Biochemist: A leucine in a loop of our target, ribosome-binding factor A from Bradymonadales, meets neighbouring helices of an 82-residue minibinder.

The target sequence is MAHSKRGYKRSTRVAQQLHEVIAMLLLSDVDDPRVQKVQVISVEVSPDLTNAKIFYVMLDQREADPKTQAGLERIEGYLKHEIGKQLDLRYMPHLTFIYDESVERGRHMDELLSNLDIPEEDV

The starting binder is MSLRERMAELLARAEKELGDYDFAFLIVEAAVFYAKDFGDKEEALKIVRDFVEKNKDKSREEIIEAVYKLRKAVYKEIRRAR

Computed backbone of the complex, before any changes:
Amino acid sequence: MAHSKRGYKRSTRVAQQLHEVIAMLLLSDVDDPRVQKVQVISVEVSPDLTNAKIFYVMLDQREADPKTQAGLERIEGYLKHEIGKQLDLRYMPHLTFIYDESVERGRHMDELLSNLDIPEEDV
Amino acid sequence: MSLRERMAELLARAEKELGDYDFAFLIVEAAVFYAKDFGDKEEALKIVRDFVEKNKDKSREEIIEAVYKLRKAVYKEIRRAR
Repeated sequence: MAHSKRGYKRSTRVAQQLHEVIAMLLLSDVDDPRVQKVQVISVEVSPDLTNAKIFYVMLDQREADPKTQAGLERIEGYLKHEIGKQLDLRYMPHLTFIYDESVERGRHMDELLSNLDIPEEDV
Repeated sequence: MSLRERMAELLARAEKELGDYDFAFLIVEAAVFYAKDFGDKEEALKIVRDFVEKNKDKSREEIIEAVYKLRKAVYKEIRRAR
């Protein structure tokens, strides 16, 4: 029968939860000048829930910064700890931080705006 | 018009008046998260509309700072409510 929706919906739901929590943590809790200007654009979670790609930008520049990238990688453990306190995840995915090229932002906005619609079907 | 369509029009207005898509993206994102958490979708539209009116004539640097402040304020309210 139809097993495909279960894995897909879970990874999408986890991605949305991670997006909200990580964005909140970076804006309010992290006091590291290397990452202070990071703005999370979107999160993608692998179907097996083992990896999360965290796409980000910085508003005062248009290019990746190795210091910012290293800072994000240094706080991964802290972020995972705080995420575990706020989300009931069976497994904590590995976090990969990716500087977002501008083309992806249009696609992410369509997904974001869909959150203003009430799903019909459904289910 | 649906709420999604109304916000999409407001996003386009925000991009035009603030002069940068990323500014518009990030204030709309904060407003959408606010609406999800507090269930007040009309307030989400108001957040974006008011931000644009208040900041449209400011310098780029001032608008960047205002975007950060709005996002911090919204996320702080969401955290406090949880």

Structural biologist: That is the target's Leu59. Every structure and outcome we discuss is a model prediction, not a measurement.

Biochemist: Call the best design so far the template. Is binding preserved, improved, or reduced following K72L?

Structural biologist: Preserved, by prediction. Binder Lys72, in helix 4, already rests against target Leu27. Leucine also reaches target Met24, but contacts elsewhere slip. The template stays.

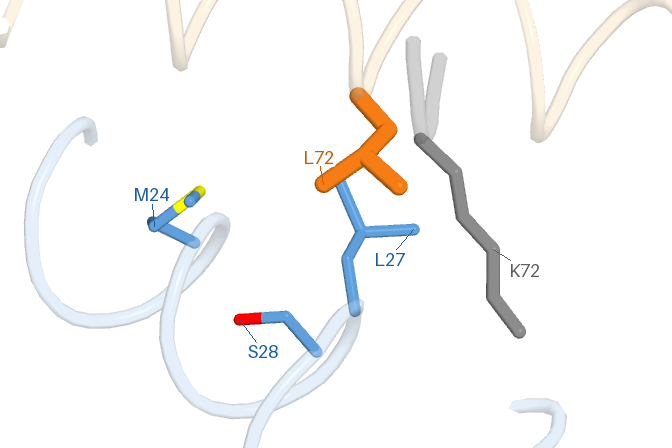
K72L near target Met24 and Leu27, with the old side chain gray, the new one orange and target residues blue. Only one of the repeated predictions is pictured each time, with dashes for its possible hydrogen bonds; only those that persist from model to model count as bonds in the text.

Biochemist: Predict the consequence of A35M+Y68E for target engagement.

Structural biologist: Probably no change, so neither is kept. In helix 2, methionine settles against target Leu116, which alanine only grazes. In helix 4, glutamate trades tyrosine's hydrogen bond to the target's Lys37 backbone for a salt bridge with that lysine.

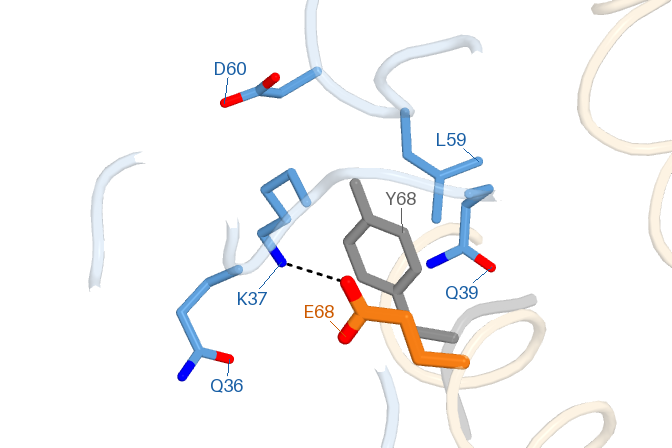
Y68E near target Lys37, Gln39 and Leu59.

Biochemist: Should I expect D22I to leave binding intact, or change it?

Structural biologist: Expect a large change for the better. Binder Asp22, in helix 2, forms salt bridges with target Arg62 and Arg105, whereas isoleucine merely brushes target Val57, Glu101 and Val103. However, binder Tyr21 and Phe25 now reach that Val103, and binder Glu15 takes over the bridge to Arg105. I infer that an acid sits poorly beside valines and a glutamate. D22I enters the template.

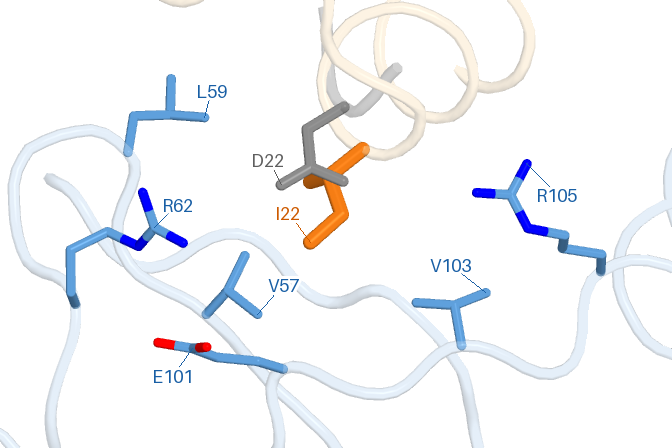
D22I among target Val57, Arg62, Glu101, Val103 and Arg105.

Biochemist: Rank R79H against the template: which binds more strongly?

Structural biologist: The template, as modelled. Binder Arg79, in helix 4, pairs with target Asp29 and Glu82. Histidine keeps only the contact with target Met24, probably being too short and too weakly charged for those acids.

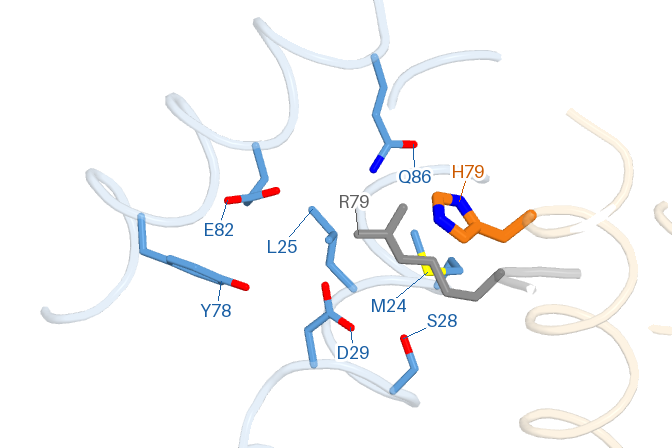
R79H near target Met24, Asp29 and Glu82.

Biochemist: I'm thinking about K76R. Worth it?

Structural biologist: Probably not; binding is predicted to fall. Binder Lys76 lies against target Ser28, while arginine finds no lasting partner, and nearby binder Ile78 leaves target Met24. The charge is unchanged, so shape may matter here.

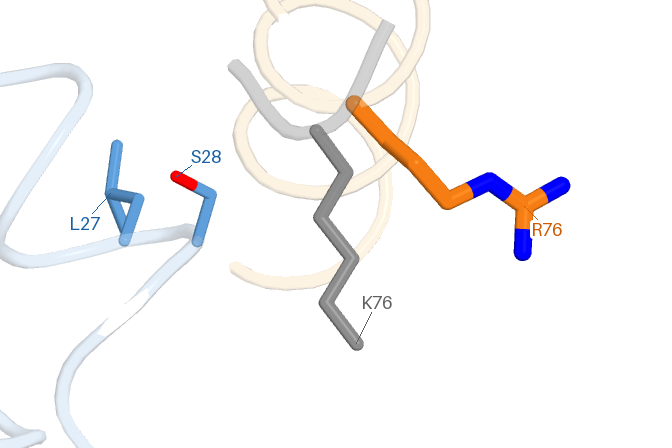
K76R beside target Leu27 and Ser28.

Biochemist: What's the effect of F23V+L26E on binding?

Structural biologist: Negative, in the prediction. In helix 2, valine nearly loses phenylalanine's contact with target Leu59, while glutamate stays by target Gln39 and brings a charge against that leucine. Either could hurt; this trial cannot separate them.

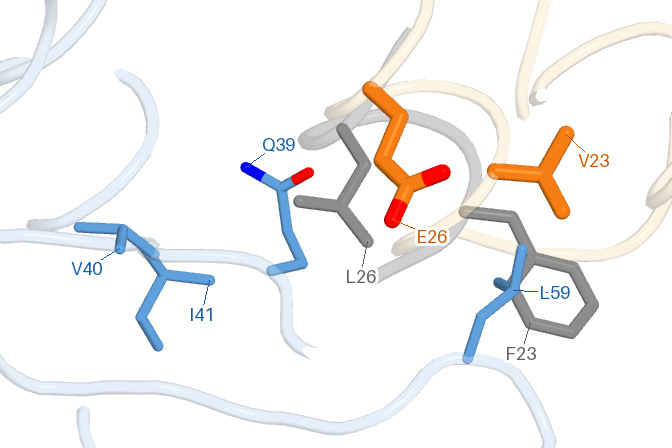
F23V+L26E near target Gln39, Ile41 and Leu59.

Biochemist: Is binding preserved, improved, or reduced following F33G?

Structural biologist: Predicted to be preserved. Binder Phe33, in helix 2, leans on target Glu20 and Leu112, and glycine holds neither. Those contacts seem dispensable, though the template retains phenylalanine.

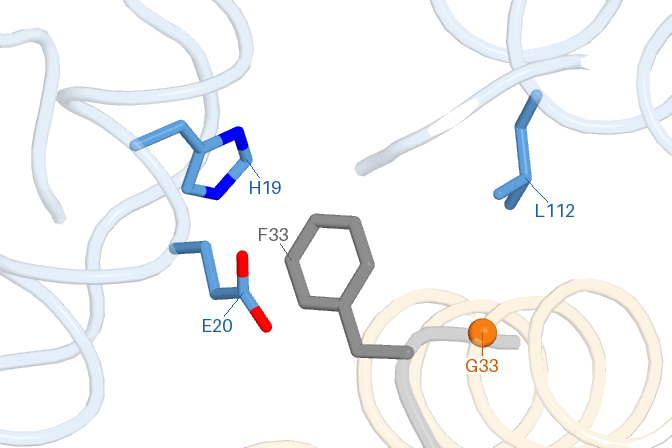
F33G near target His19, Glu20 and Leu112.

Biochemist: What do you predict for target engagement with R60H?

Structural biologist: Probably weaker engagement. Binder Arg60, in helix 4, sits near target Arg62, and histidine has no stable target contact. Removing a like charge ought to help, so the local chemistry doesn't explain this. Elsewhere, binder Glu15 loses its bridge to target Arg105.

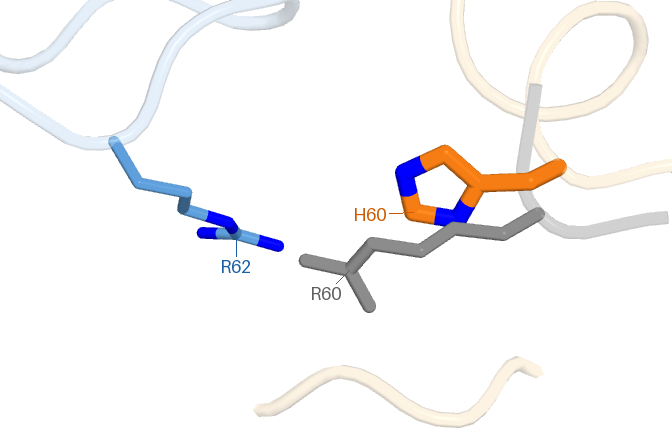
R60H beside target Arg62.

Biochemist: Would R60Q leave binding intact, or change it?

Structural biologist: Change it for the worse, the model says. Glutamine also removes the like charge without finding a partner, and contacts farther along helix 4 drop away. Arginine outranks both replacements, for no clear reason.

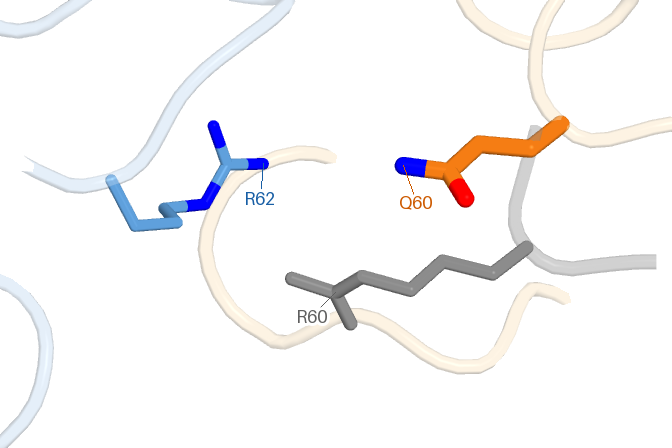
R60Q beside target Arg62.

Biochemist: Which binds more strongly, L3E+E29M or the template?

Structural biologist: Neither; they look equivalent in the prediction. Binder position 3, in helix 1, only skims target Leu116 either way. In helix 2, methionine loses glutamate's hydrogen bond to target His19 but reaches target Ile41, possibly an even trade. The template stands.

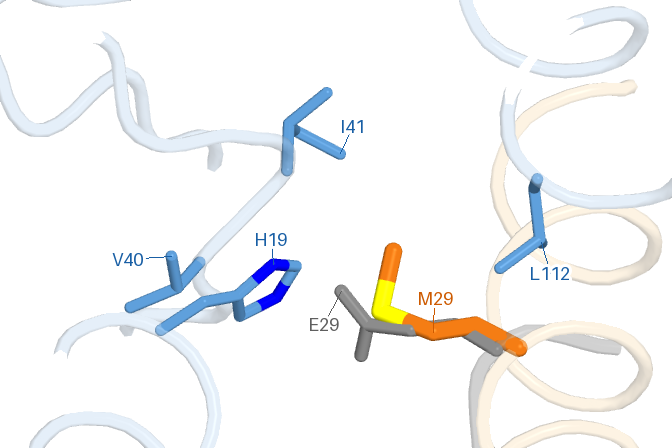
E29M near target His19, Ile41 and Leu112.

Biochemist: Is Y68E worth it on its own?

Structural biologist: Probably not; weaker binding is expected. Binder Tyr68 hydrogen-bonds to target Gln36 in this template. Glutamate bridges to target Lys37 instead, apparently too little compensation. The earlier tie involves A35M and a different template, so either could account for the difference.

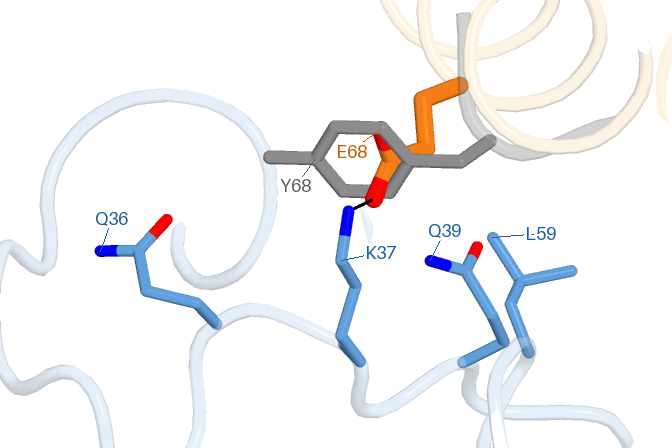
Y68E near target Gln36, Lys37 and Leu59.

Biochemist: What does K72M+R79L do to binding?

Structural biologist: Negative is the prediction. Methionine lies against target Leu27 and Ser28, while leucine keeps target Met24 but cannot pair with target Asp29 and Glu82. Losing those bridges fits the R79H result, although either edit may contribute.

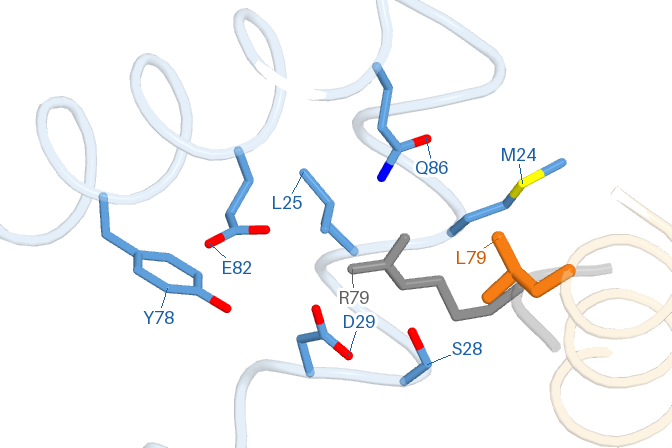
R79L near target Met24, Asp29 and Glu82.

Biochemist: Does Y75F preserve, improve, or reduce binding?

Structural biologist: It reduces predicted binding. Both rings cover Ala23, Met24 and Leu27 on a target helix, so the direct contacts offer no explanation. The hydroxyl may help position helix 4, since binder Tyr68 and Arg71 lose contacts without it.

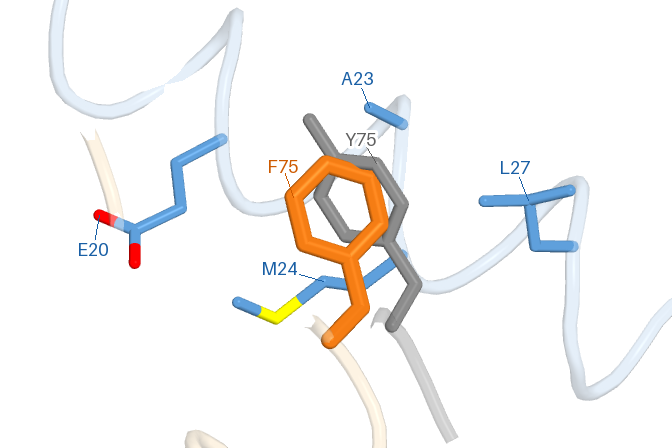
Y75F beside target Ala23, Met24 and Leu27.

Biochemist: Predict the consequence of L26A for engagement.

Structural biologist: Probably stronger engagement. Binder Leu26 presses against target Gln39, which alanine scarcely reaches. Binder Ile22 and Phe25 now meet that glutamine, suggesting that a small side chain lets helix 2 settle against the target strand. L26A joins D22I in the template.

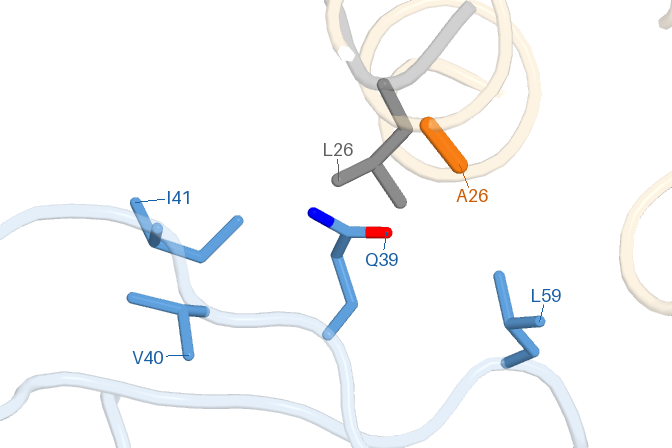
L26A near target Gln39, Ile41 and Leu59.

Biochemist: Should I expect I22Y+Y68E to leave binding intact?

Structural biologist: Expect a change for the worse. The new tyrosine adds contacts with target Ile41 and Val103. Glutamate bridges to target Lys37 but gives up target Leu27 and Gln36. Since Y68E alone also ranks lower, we can't assign the loss to I22Y.

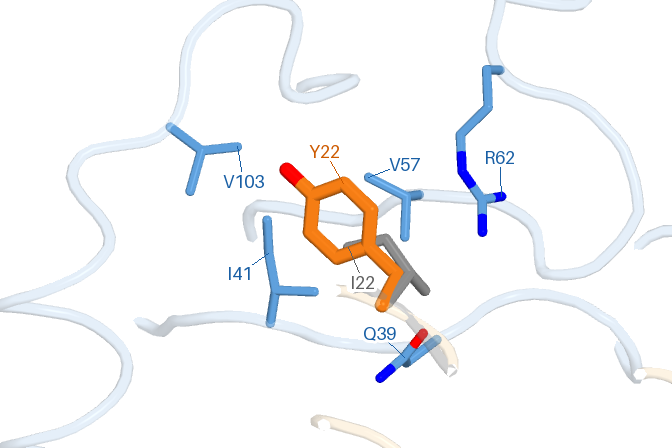
I22Y near target Gln39, Ile41 and Val103, with the old binder laid onto the new pose.

Biochemist: How does K72Q rank against the template?

Structural biologist: Their computed binding looks equivalent, so lysine stays. Glutamine loosens the contact with target Leu27, and other contacts hold. Together with K72L, that suggests a tolerant position.

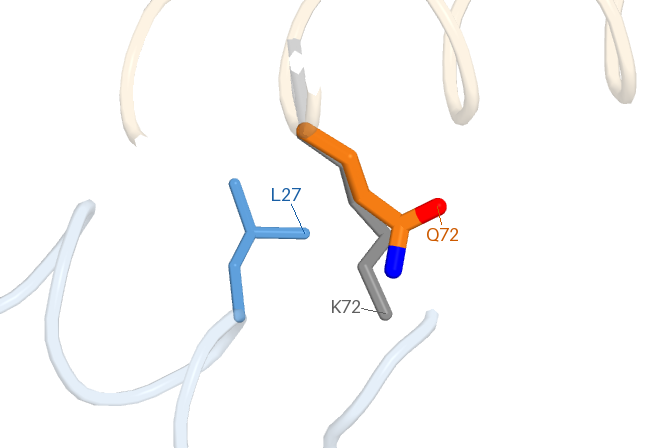
K72Q beside target Leu27, with the old binder laid onto the new pose.

Biochemist: I'm considering L3F+I64V. Worth it?

Structural biologist: Probably, yes. A gain in binding is predicted. Phenylalanine reaches target Leu116, where the binder's leucine has no settled contact. Valine, in helix 4, keeps isoleucine's contacts with target Leu59 and Asp60 and adds target Lys37. Neither earns separate credit, and both enter the template.

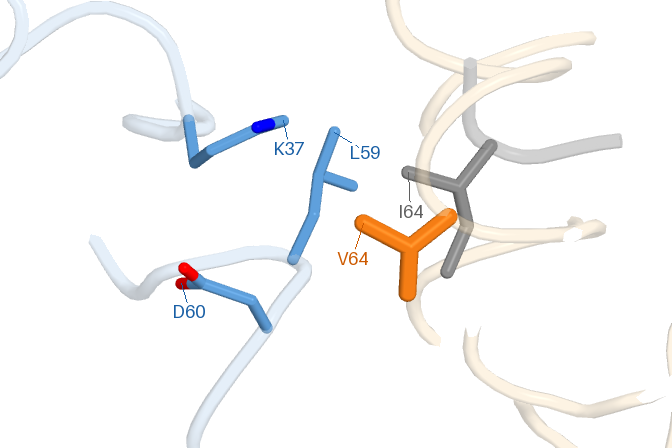
I64V near target Lys37, Leu59 and Asp60.

Biochemist: And the effect of E65I?

Structural biologist: Negative, as modelled. Binder Glu65 forms a salt bridge with target Lys37, while isoleucine engages nothing consistently. Binder Val64 also loses that lysine, so the charge pair may help hold the target loop.

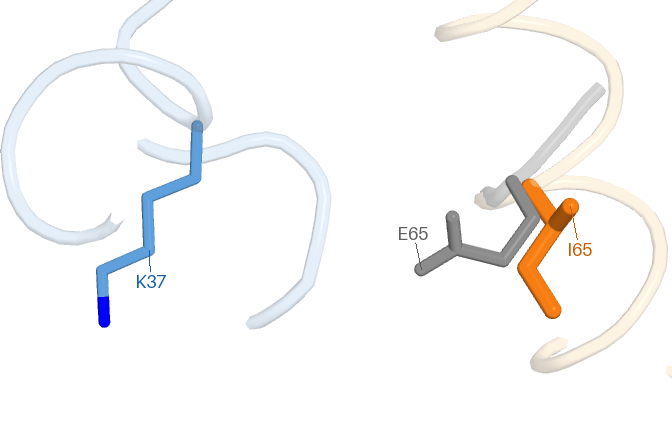
E65I beside target Lys37.

Biochemist: Is binding preserved, improved, or reduced following E29F?

Structural biologist: Preserved in the model, so the template stays. Binder Glu29 hydrogen-bonds to target His19 and Gln39; phenylalanine instead rests against target His19, Glu20 and Leu116. Binder helix 1 also exchanges target Leu113 for Ile118. As with methionine here, packing may offset lost hydrogen bonding.

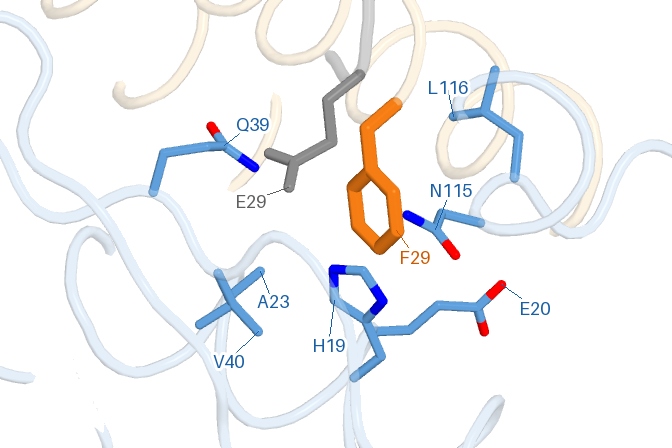
E29F near target His19, Glu20, Gln39 and Leu116.

Biochemist: Which design is best overall?

Structural biologist: The one carrying L3F+D22I+L26A+I64V. It is predicted to bind far better than the start, with a confidently modelled interface.

Its sequence is MSFRERMAELLARAEKELGDYIFAFAIVEAAVFYAKDFGDKEEALKIVRDFVEKNKDKSREEIVEAVYKLRKAVYKEIRRAR

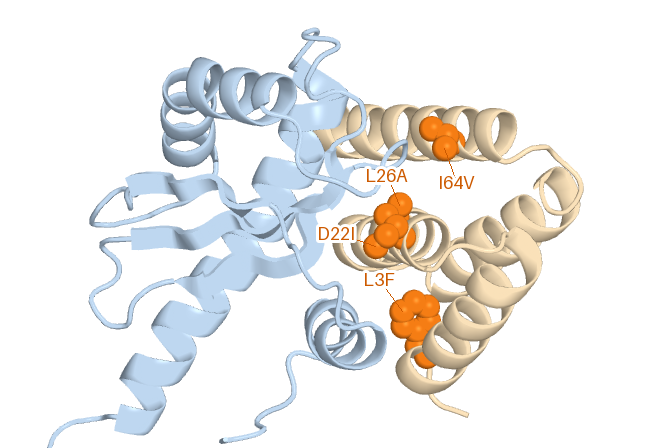
The whole final complex, with the target pale blue, the binder pale orange and side chains that differ from the start as orange spheres.

Biochemist: So what does this target want from a binder?

Structural biologist: In binder helix 2, the predictions most strongly favor isoleucine over aspartate at 22, facing target Val57 and Val103, even at the cost of salt bridges. They also favor a small alanine at 26, which seems to make room for its neighbours at target Gln39. Binder Phe3 and Val64 are favored as a pair, meeting target Leu116 and Leu59 respectively.

Along binder helix 4, they favor tyrosines at 68 and 75 around target Leu27, lysine at 76 by target Ser28, and matched charges: binder Glu65 with target Lys37, and binder Arg79 with target Asp29 and Glu82.

Binder positions 29, 33 and 72 look more forgiving. The predictions argue against breaking those charge pairs, replacing binder Arg60, or combining valine at 23 with an acid at 26. Even the conservative-looking Y75F and K76R lower predicted binding.